The binder covers one face of a beta-sandwich, lying across the exposed side chains of several strands and reaching the loops beside them, one of which is rich in proline. This surface belongs to the LtfC/p132/Gp6 beta-sandwich domain-containing protein from Nocardia. The binder is a 115-residue nanobody, and residues are numbered sequentially along each chain.

Target sequence: MAIGRAPIREKLILTLEADFVHTIRLPTNRTFPSGTTIVLRFYPPGKTNTTQSIGQFSATVYPDRAEWKVESTQIDAIPDRAHYRIYVAYPEVPPLDHCWFVGDVSRQQ

Starting nanobody sequence: QLQLVESGGGLVQAGGSMRLSCAASRNIGLLLMGWHRQAPGKQRELVAKIVDGKIYYADSVKGRFTISRDNTKNTVYLQMNSLKVEDTAVYYCAAYDFAEDRSYWGQGTQVTVSS

A model of the two together, with the target as the first chain:
């Protein structure tokens, strides 16, 4: 039995010369509160220190989903095996912040 | 590790304008920066926030308030126009550092709007 909720570990696939387009959808009966911020951050390969971000991209947040569209010119600089995290910051006071996803970048076709 | 120092609060007539400033002790470029307020007898509420060029405003201030950021001065501003008596509150600057998973708060500055 786990205490709390661990982030989902997934590989994040990046393809050279392609925009990064990704959507996180909520279940039908759930919504993001107005004012929710969702941020994708990248970190250097082989480092566990999260203070050295090599890229940060905010989603456009709708009530039922969050969307990224990051142009290839911005995302192509993220190397294979970079570490990433996706953070969700709710508008509550004090803010409740969650890391929903963690993983490594896989540069594929 | 991050200090936030607010300035610009005070007394203003309804319909007037006021600009709040929040000076940070280090670079704010990757931080989620925001303004919150707490009116007497009410819960603290988010007014505006900014990260990576994405801006949010509470419905009650949309069109009247503008948040902005000057990274060269490590400063966040809240321009408040067309002020109403119901905007009377203590206004707090806040920052969230995703890397540390840590929030930082200023001391608050009083804004009083008289009719």
């Amino acid at each position: 039995m786990a205490i709390g909720r661990a982030p989902i570990r997934e590989k994040l696939i990046l393809t050279l010369e392609a925009d990064f387009v990704h959507t996180i959808r909520l279940p039908t009966n759930r919504t993001f509160p107005s004012g929710t911020t969702i941020v994708l951050r990248f970190y250097p390969p082989g480092k566990t220190n999260t203070t050295q971000s090599i890229g940060q991209f905010s989603a456009t947040v709708y009530p039922d989903r969050a969307e990224w569209k990051v142009e290839s010119t911005q995302i192509d600089a993220i190397p294979d095996r970079a570490h990433y995290r996706i953070y969700v910051a709710y508008p509550e006071v004090p803010p409740l912040d969650h890391c929903w996803f963690v993983g490594d970048v896989s540069r594929q076709q | 590790q991050l200090q936030l120092v607010e300035s610009g609060g005070g007394l203003v007539q309804a319909g007037g304008s006021m600009r709040l400033s929040c000076a940070a002790s280090r670079n704010i470029g990757l931080l989620l920066m925001g303004w919150h307020r707490q009116a007497p007898g009410k819960q603290r509420e988010l007014v505006a926030k900014i990260v990576d060029g994405k801006i949010y405003y509470a419905d009650s201030v949309k069109g009247r308030f503008t948040i902005s950021r000057d990274n060269t001065k490590n400063t966040v501003y809240l321009q408040m126009n067309s002020l109403k008596v119901e905007d009377t509150a203590v206004y707090y600057c806040a920052a969230y550092d995703f890397a540390e998973d840590r929030s930082y708060w200023g001391q608050g500055t009083q804004v009083t709007v008289s009719s």

Every statement about binding rests on a prediction of the interface, so structures and outcomes alike are computed rather than measured. Each variant carries one replacement and is compared with its parent, the best design up to that point.

A99G is set against the starting design, and the predicted advantage goes to the variant. Ala99, in the binder's CDR3, rests on target Thr51, whereas glycine only grazes target Arg41, Tyr43 and Tyr87. Binder Asp97 gains a salt bridge with target Arg41, although binder Leu46 and Lys49 each give up a contact. Removing the methyl group may let the loop settle closer to the sheet. A99G is carried forward.

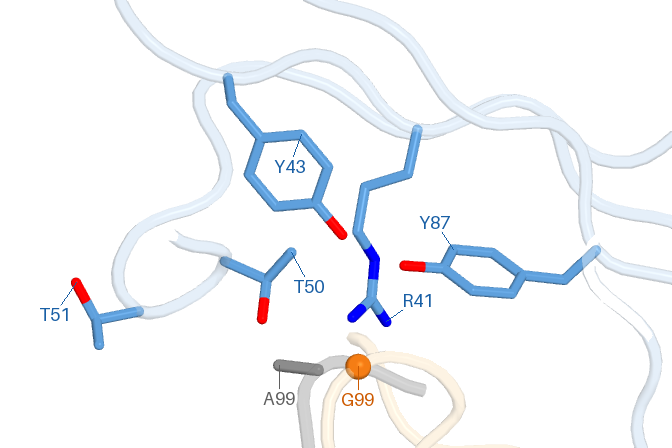
A99G, with the old side chain in gray, the new residue in orange, and target Arg41, Tyr43, Thr50, Thr51 and Tyr87 in blue. In every panel, a dashed line is a polar contact in that particular model; the text goes by what most predictions agree on, which may be fewer bonds.

Computationally, the binder carrying G53D binds more favorably than the parent. Gly53, in CDR2, has no steady contact with the target, and aspartate merely brushes target Ser58. So little contact does not explain the gain, which may come from an effect on the shape of the loop. This variant becomes the parent.

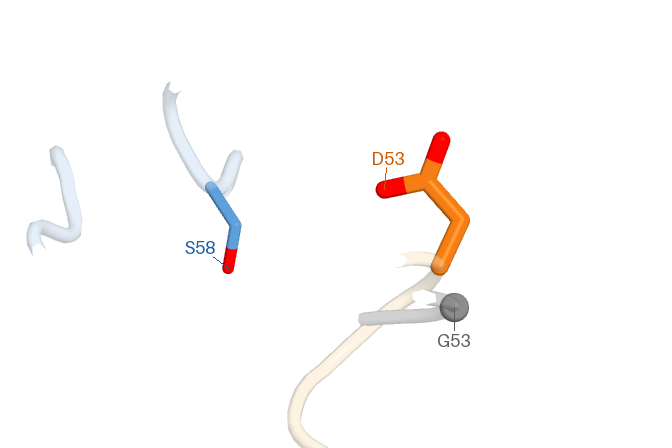
G53D beside target Ser58.

Following K54F, the modelled complex shows greatly impaired binding. Lys54 of CDR2 lies along target Ser58, Ala59 and Thr60, while phenylalanine makes only glancing contact with target Thr36, Thr37, Ser58 and Ala59. New contacts at binder Val51 do not compensate. A rigid ring seems unable to follow this largely polar surface as the flexible lysine does.

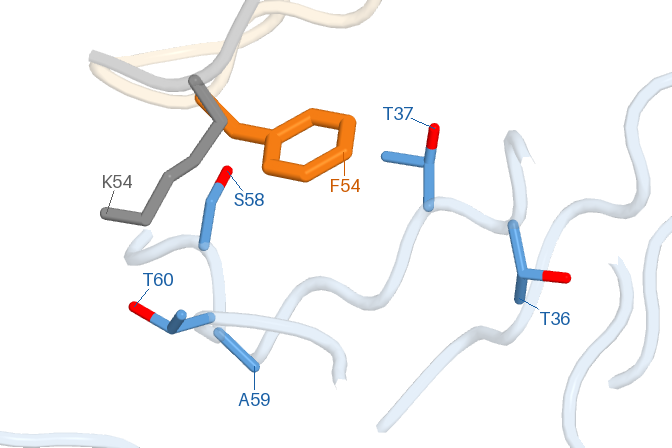
K54F with target Thr36, Thr37, Ser58, Ala59 and Thr60.

For K54T, the prediction relative to the parent is worse. Threonine forms a hydrogen bond with target Ser58 but gives up the packing that lysine extends to target Ala59 and Thr60. The short, branched side chain probably lacks the necessary reach, and the parent keeps Lys54.

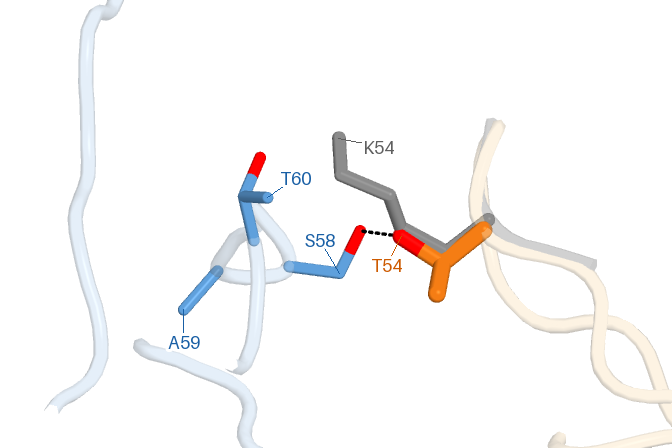
K54T with target Ser58, Ala59 and Thr60.

The Y96F variant, built from the same parent, is predicted to be neither stronger nor weaker. Tyr96 of CDR3 sits against target Pro95 and Asp97 and forms a hydrogen bond with the latter. Phenylalanine keeps the packing without that bond, which suggests that the hydroxyl adds little. The replacement is not retained.

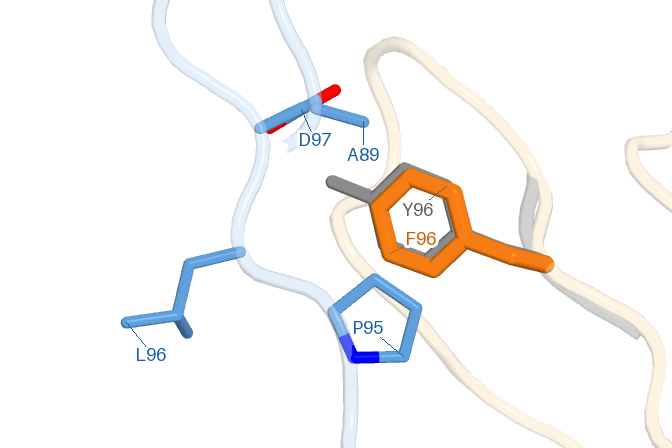
Y96F with target Ala89, Pro95, Leu96 and Asp97.

D101Y against the parent is a tie in predicted binding. Asp101 of CDR3 lies near the like charge of target Asp97, and tyrosine exchanges this arrangement for packing against target Tyr87 and Asp97. Both changes look helpful, so the contacts do not explain the absence of a gain. The parent is unchanged.

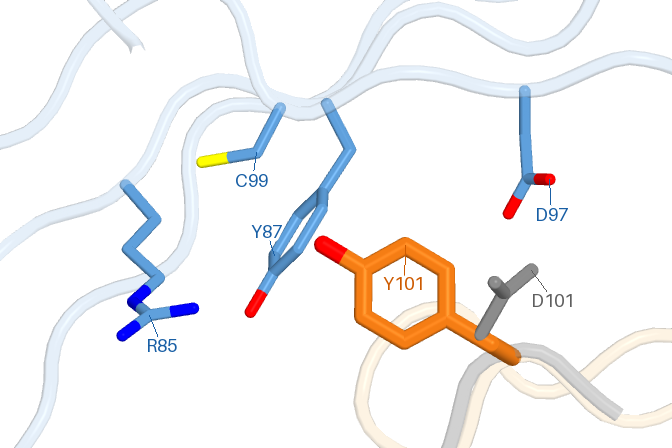
D101Y with target Arg85, Tyr87, Asp97 and Cys99.

In the computation, the binder carrying F98L compares unfavorably with the parent. Phe98 of CDR3 spreads over target Thr37, Val39, Tyr87 and Ala89, a mostly hydrophobic patch on the strands. Leucine keeps target Val39 and Tyr87 and reaches target Asp97, but loses the other two. The broad, flat ring appears to cover this patch better, and it stays.

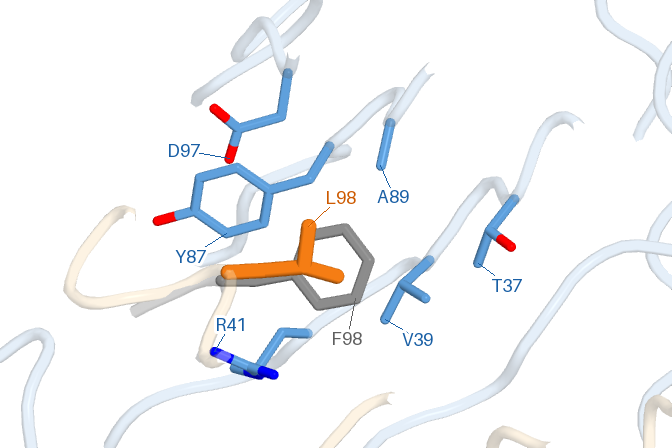
F98L with target Thr37, Val39, Arg41, Tyr87, Ala89 and Asp97.

After Y56F, the complex shows essentially unchanged predicted binding. Tyr56 of CDR2 leans on the target loop at Ser34 and Gly35 and forms a hydrogen bond with that serine. Phenylalanine preserves the packing alone, so the bond appears dispensable. The parent keeps its tyrosine.

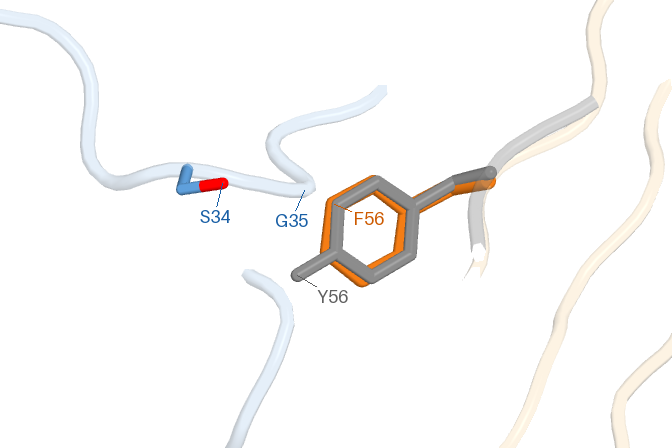
Y56F beside target Ser34 and Gly35.

With D53I, the computed result is far worse than for the parent. Isoleucine loses the faint contact between binder Asp53 and target Ser58, while binder Lys54 gains a hydrogen bond to target Thr60. These small shifts do not account for so large a drop. One possibility is that a beta-branched, hydrophobic residue fits this CDR2 turn much less well than glycine or aspartate.

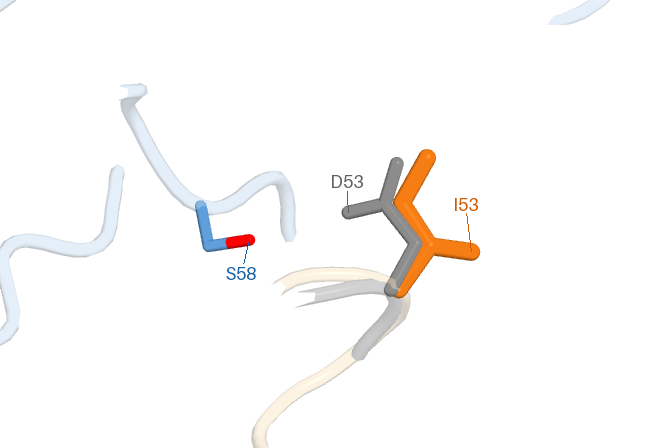
D53I beside target Ser58.

The Y56S variant is expected to be a weaker binder than its parent. Serine makes no lasting contact where tyrosine covers target Ser34 and Gly35, and binder Leu32 also loses its contact with target Thr37. Taken with the neutral Y56F result, this points to the ring as the useful part of Tyr56, plausibly because it can lie against the backbone that a glycine leaves exposed.

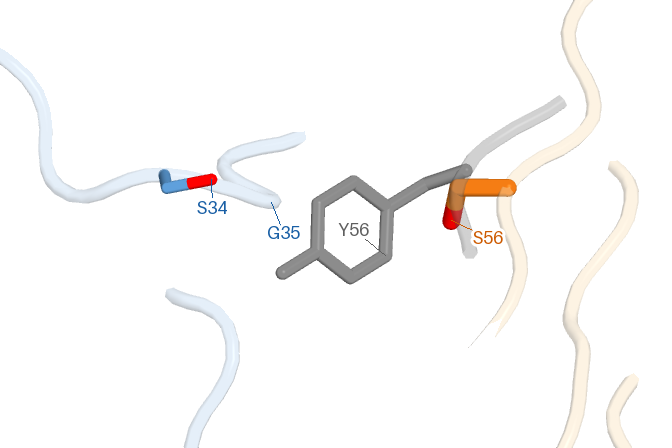
Y56S beside target Ser34 and Gly35.

Between G99L and the parent, the predicted advantage lies with the parent by a wide margin. Leucine presses on target Thr50 and Thr51 in place of glycine's light contacts with target Arg41, Tyr43 and Tyr87. The salt bridge from binder Asp97 to target Arg41 disappears. This resembles the starting arrangement with alanine and suggests that a side chain here displaces CDR3.

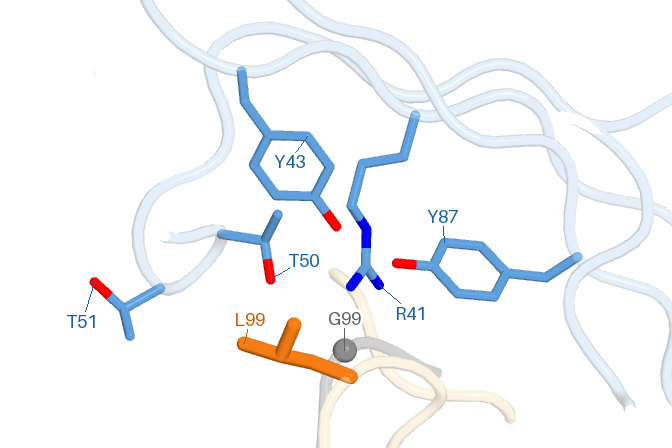
G99L with target Arg41, Tyr43, Thr50, Thr51 and Tyr87.

Computationally, the binder carrying D101E binds comparably to the parent. The longer glutamate reaches a salt bridge with target Arg85 but remains close to the negative charge of target Asp97. Binder Gly99 gains a backbone hydrogen bond, while binder Leu30, Leu32 and Val51 each lose a contact. Gains and losses may cancel, and the replacement is set aside.

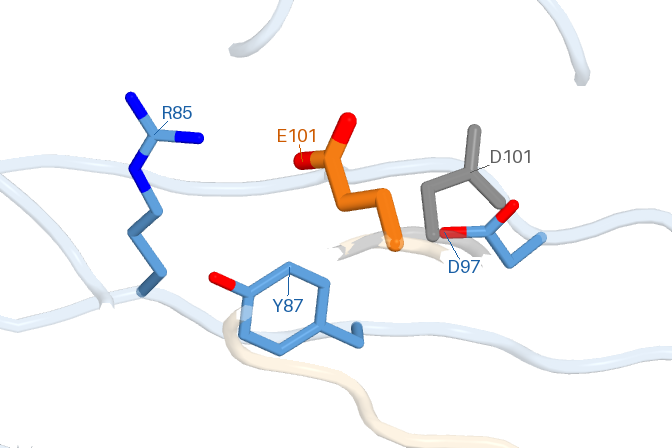
D101E with target Arg85, Tyr87 and Asp97.

Following V51D, predicted binding is severely impaired. Like Val51 of CDR2, aspartate contacts target Thr37, and it adds a hydrogen bond to target Ser58. However, the neighboring binder Asp52 loses its hold on target Gln56 and its hydrogen bond to the backbone of target Ser58. A third consecutive carboxylate probably disturbs that network, and may be costly to shield from water.

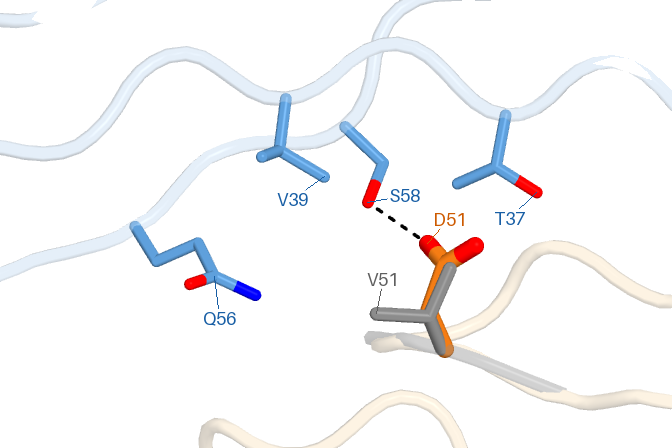
V51D with target Thr37, Val39, Gln56 and Ser58.

For Y96I, the prediction relative to the parent is better. Isoleucine retains the packing against target Pro95 and Asp97 without tyrosine's hydrogen bond. In the binder's framework, His36 now meets target Pro95 and Leu46 meets target Pro91, and the backbone of binder Phe98 forms a hydrogen bond with target Arg41. Some contacts with target Ser34, Gly35 and Ala89 are lost. Since phenylalanine brings no gain here, the benefit likely comes from a more compact side chain that lets the proline-rich loop approach the framework. Y96I joins A99G and G53D in the parent.

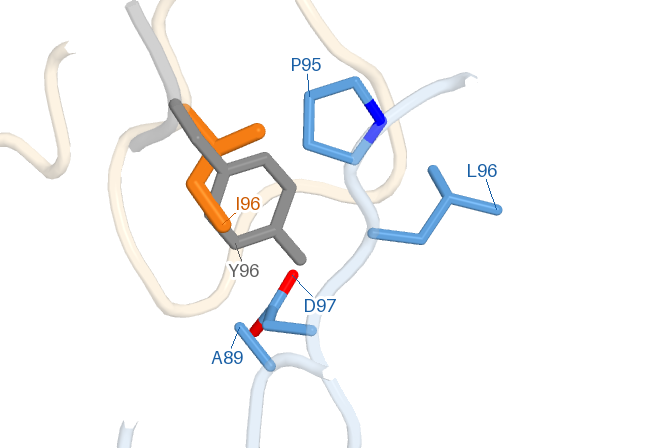
Y96I with target Ala89, Pro95, Leu96 and Asp97.

The G99R variant, built from this new parent, is modelled as much the weaker binder. In the parent, the Gly99 backbone now forms a hydrogen bond with target Asp97. Arginine instead engages target Thr50 and Thr51, while binder Phe98 loses its contacts with target Arg41 and binder His36 leaves target Pro95. As with alanine and leucine, contact with target Thr51 accompanies a poorer result, consistent with the loop being drawn out of position.

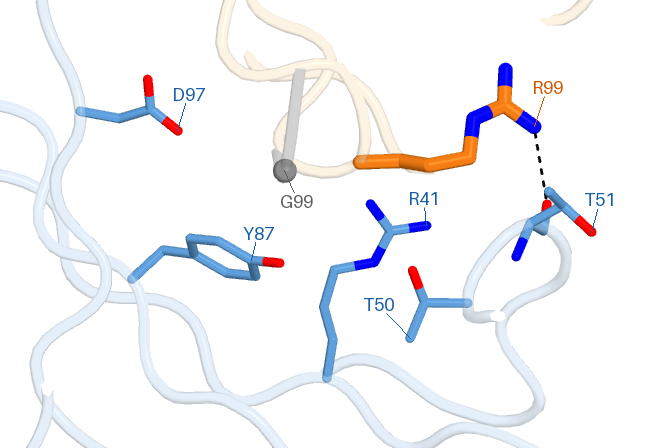
G99R with target Arg41, Thr50, Thr51, Tyr87 and Asp97.

When D52F is compared with the parent, the prediction strongly favors the parent. Asp52 of CDR2 fits against target Gln56 and Ser58 and forms hydrogen bonds with both, including one to the serine backbone. Phenylalanine only skims these residues, and binder Leu30 loses its backbone bond to target Arg41. The likely cause is that a nonpolar ring cannot replace the carboxylate as a hydrogen-bond acceptor.

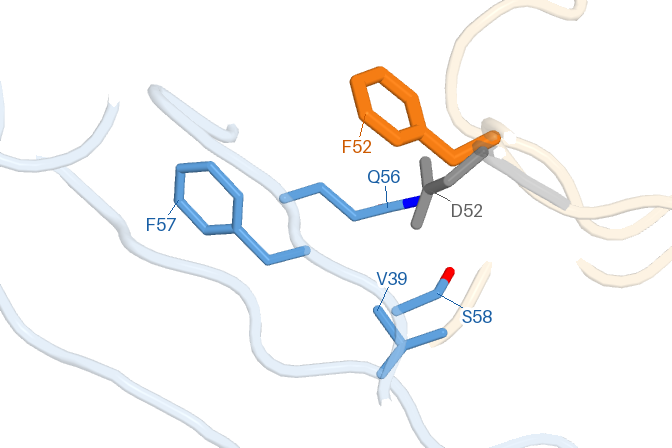
D52F with target Val39, Gln56, Phe57 and Ser58.

The binder carrying D52R is computed to bind far less favorably than the parent. Arginine scarcely contacts target Gln56 and Ser58 and makes none of aspartate's hydrogen bonds, with no contact changes elsewhere. Polarity alone thus seems insufficient: this site appears to suit a short acceptor, whereas arginine is a long, positively charged donor.

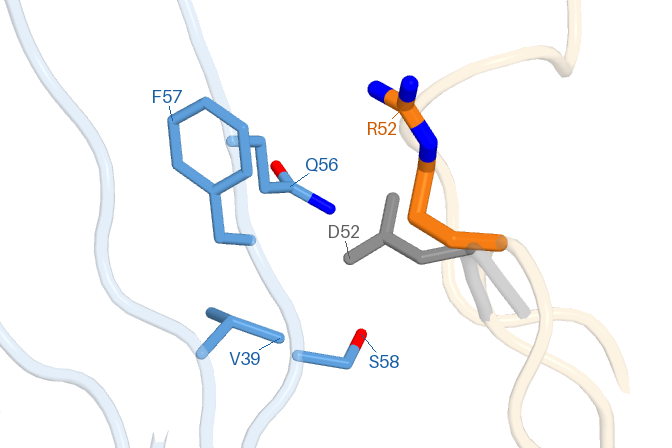
D52R with target Val39, Gln56, Phe57 and Ser58.

After K54Y, the modelled complex shows weakened binding. Tyrosine leaves lysine's contacts with target Ser58 and Thr60, resting instead on target Thr37 and forming a hydrogen bond with the backbone of target Thr36. Binder Lys49 and Val51 gain packing, but as with phenylalanine, a ring seems a poor substitute for a flexible chain lying along the strand.

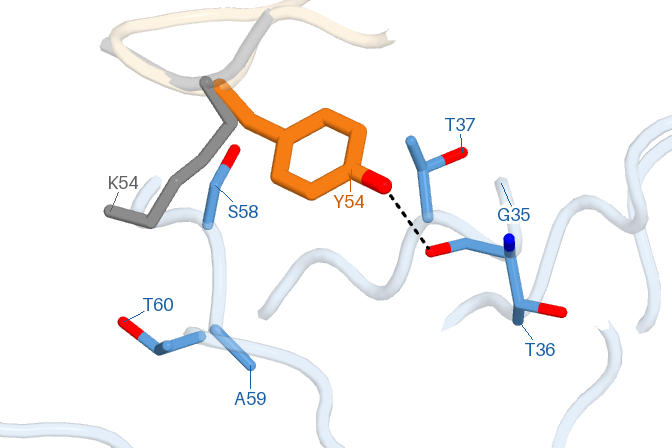
K54Y with target Gly35, Thr36, Thr37, Ser58, Ala59 and Thr60.

With K54Q, the computed result is about equivalent to the parent. Glutamine lies against target Ser58 and Ala59, where lysine contacts target Ser58 and Thr60, and binder His36 gains a contact with target Val93. Alongside the threonine and aromatic variants, this suggests that length and flexibility matter more here than positive charge. Lys54 is kept.

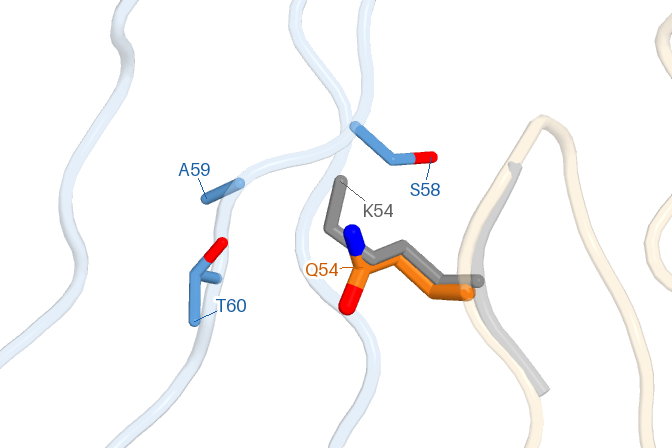
K54Q with target Ser58, Ala59 and Thr60.

The best design overall carries A99G, G53D and Y96I. It is predicted to bind far better than the starting nanobody, and its interface is modelled with confidence.

Final nanobody sequence: QLQLVESGGGLVQAGGSMRLSCAASRNIGLLLMGWHRQAPGKQRELVAKIVDDKIYYADSVKGRFTISRDNTKNTVYLQMNSLKVEDTAVYYCAAIDFGEDRSYWGQGTQVTVSS

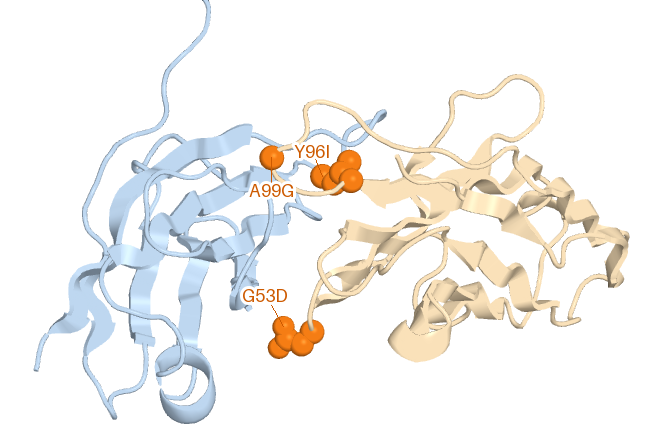
The whole final complex, with the target in pale blue, the binder in pale orange and the side chains that differ from the start as orange spheres.

Against this target, the predictions favor a CDR3 that sits close to the sheet. That means an aromatic ring at binder position 98 over target Val39 and Tyr87, and glycine at 99, which accompanies the salt bridge from binder Asp97 to target Arg41. A compact hydrophobic residue, here isoleucine, is preferred to a ring at 96, beside the proline-rich target loop. Binder His36, Arg44, Leu46 and Trp105 also line that loop, although no variant tests them. In CDR2, the predictions favor aspartate at 52 to bond with target Gln56 and Ser58, valine over aspartate at 51, aspartate at 53, a long and flexible polar side chain at 54, and an aromatic ring at 56.

The hydroxyl at binder position 56 appears optional, and the replacements tried at 101 make little difference, so an added hydrogen bond or salt bridge does not by itself improve predicted binding. The predictions disfavor a side chain at 99, a bulky residue at 52, a negative charge at 51, isoleucine at 53, a ring or a short branched residue at 54, and the loss of the ring at 56 or 98.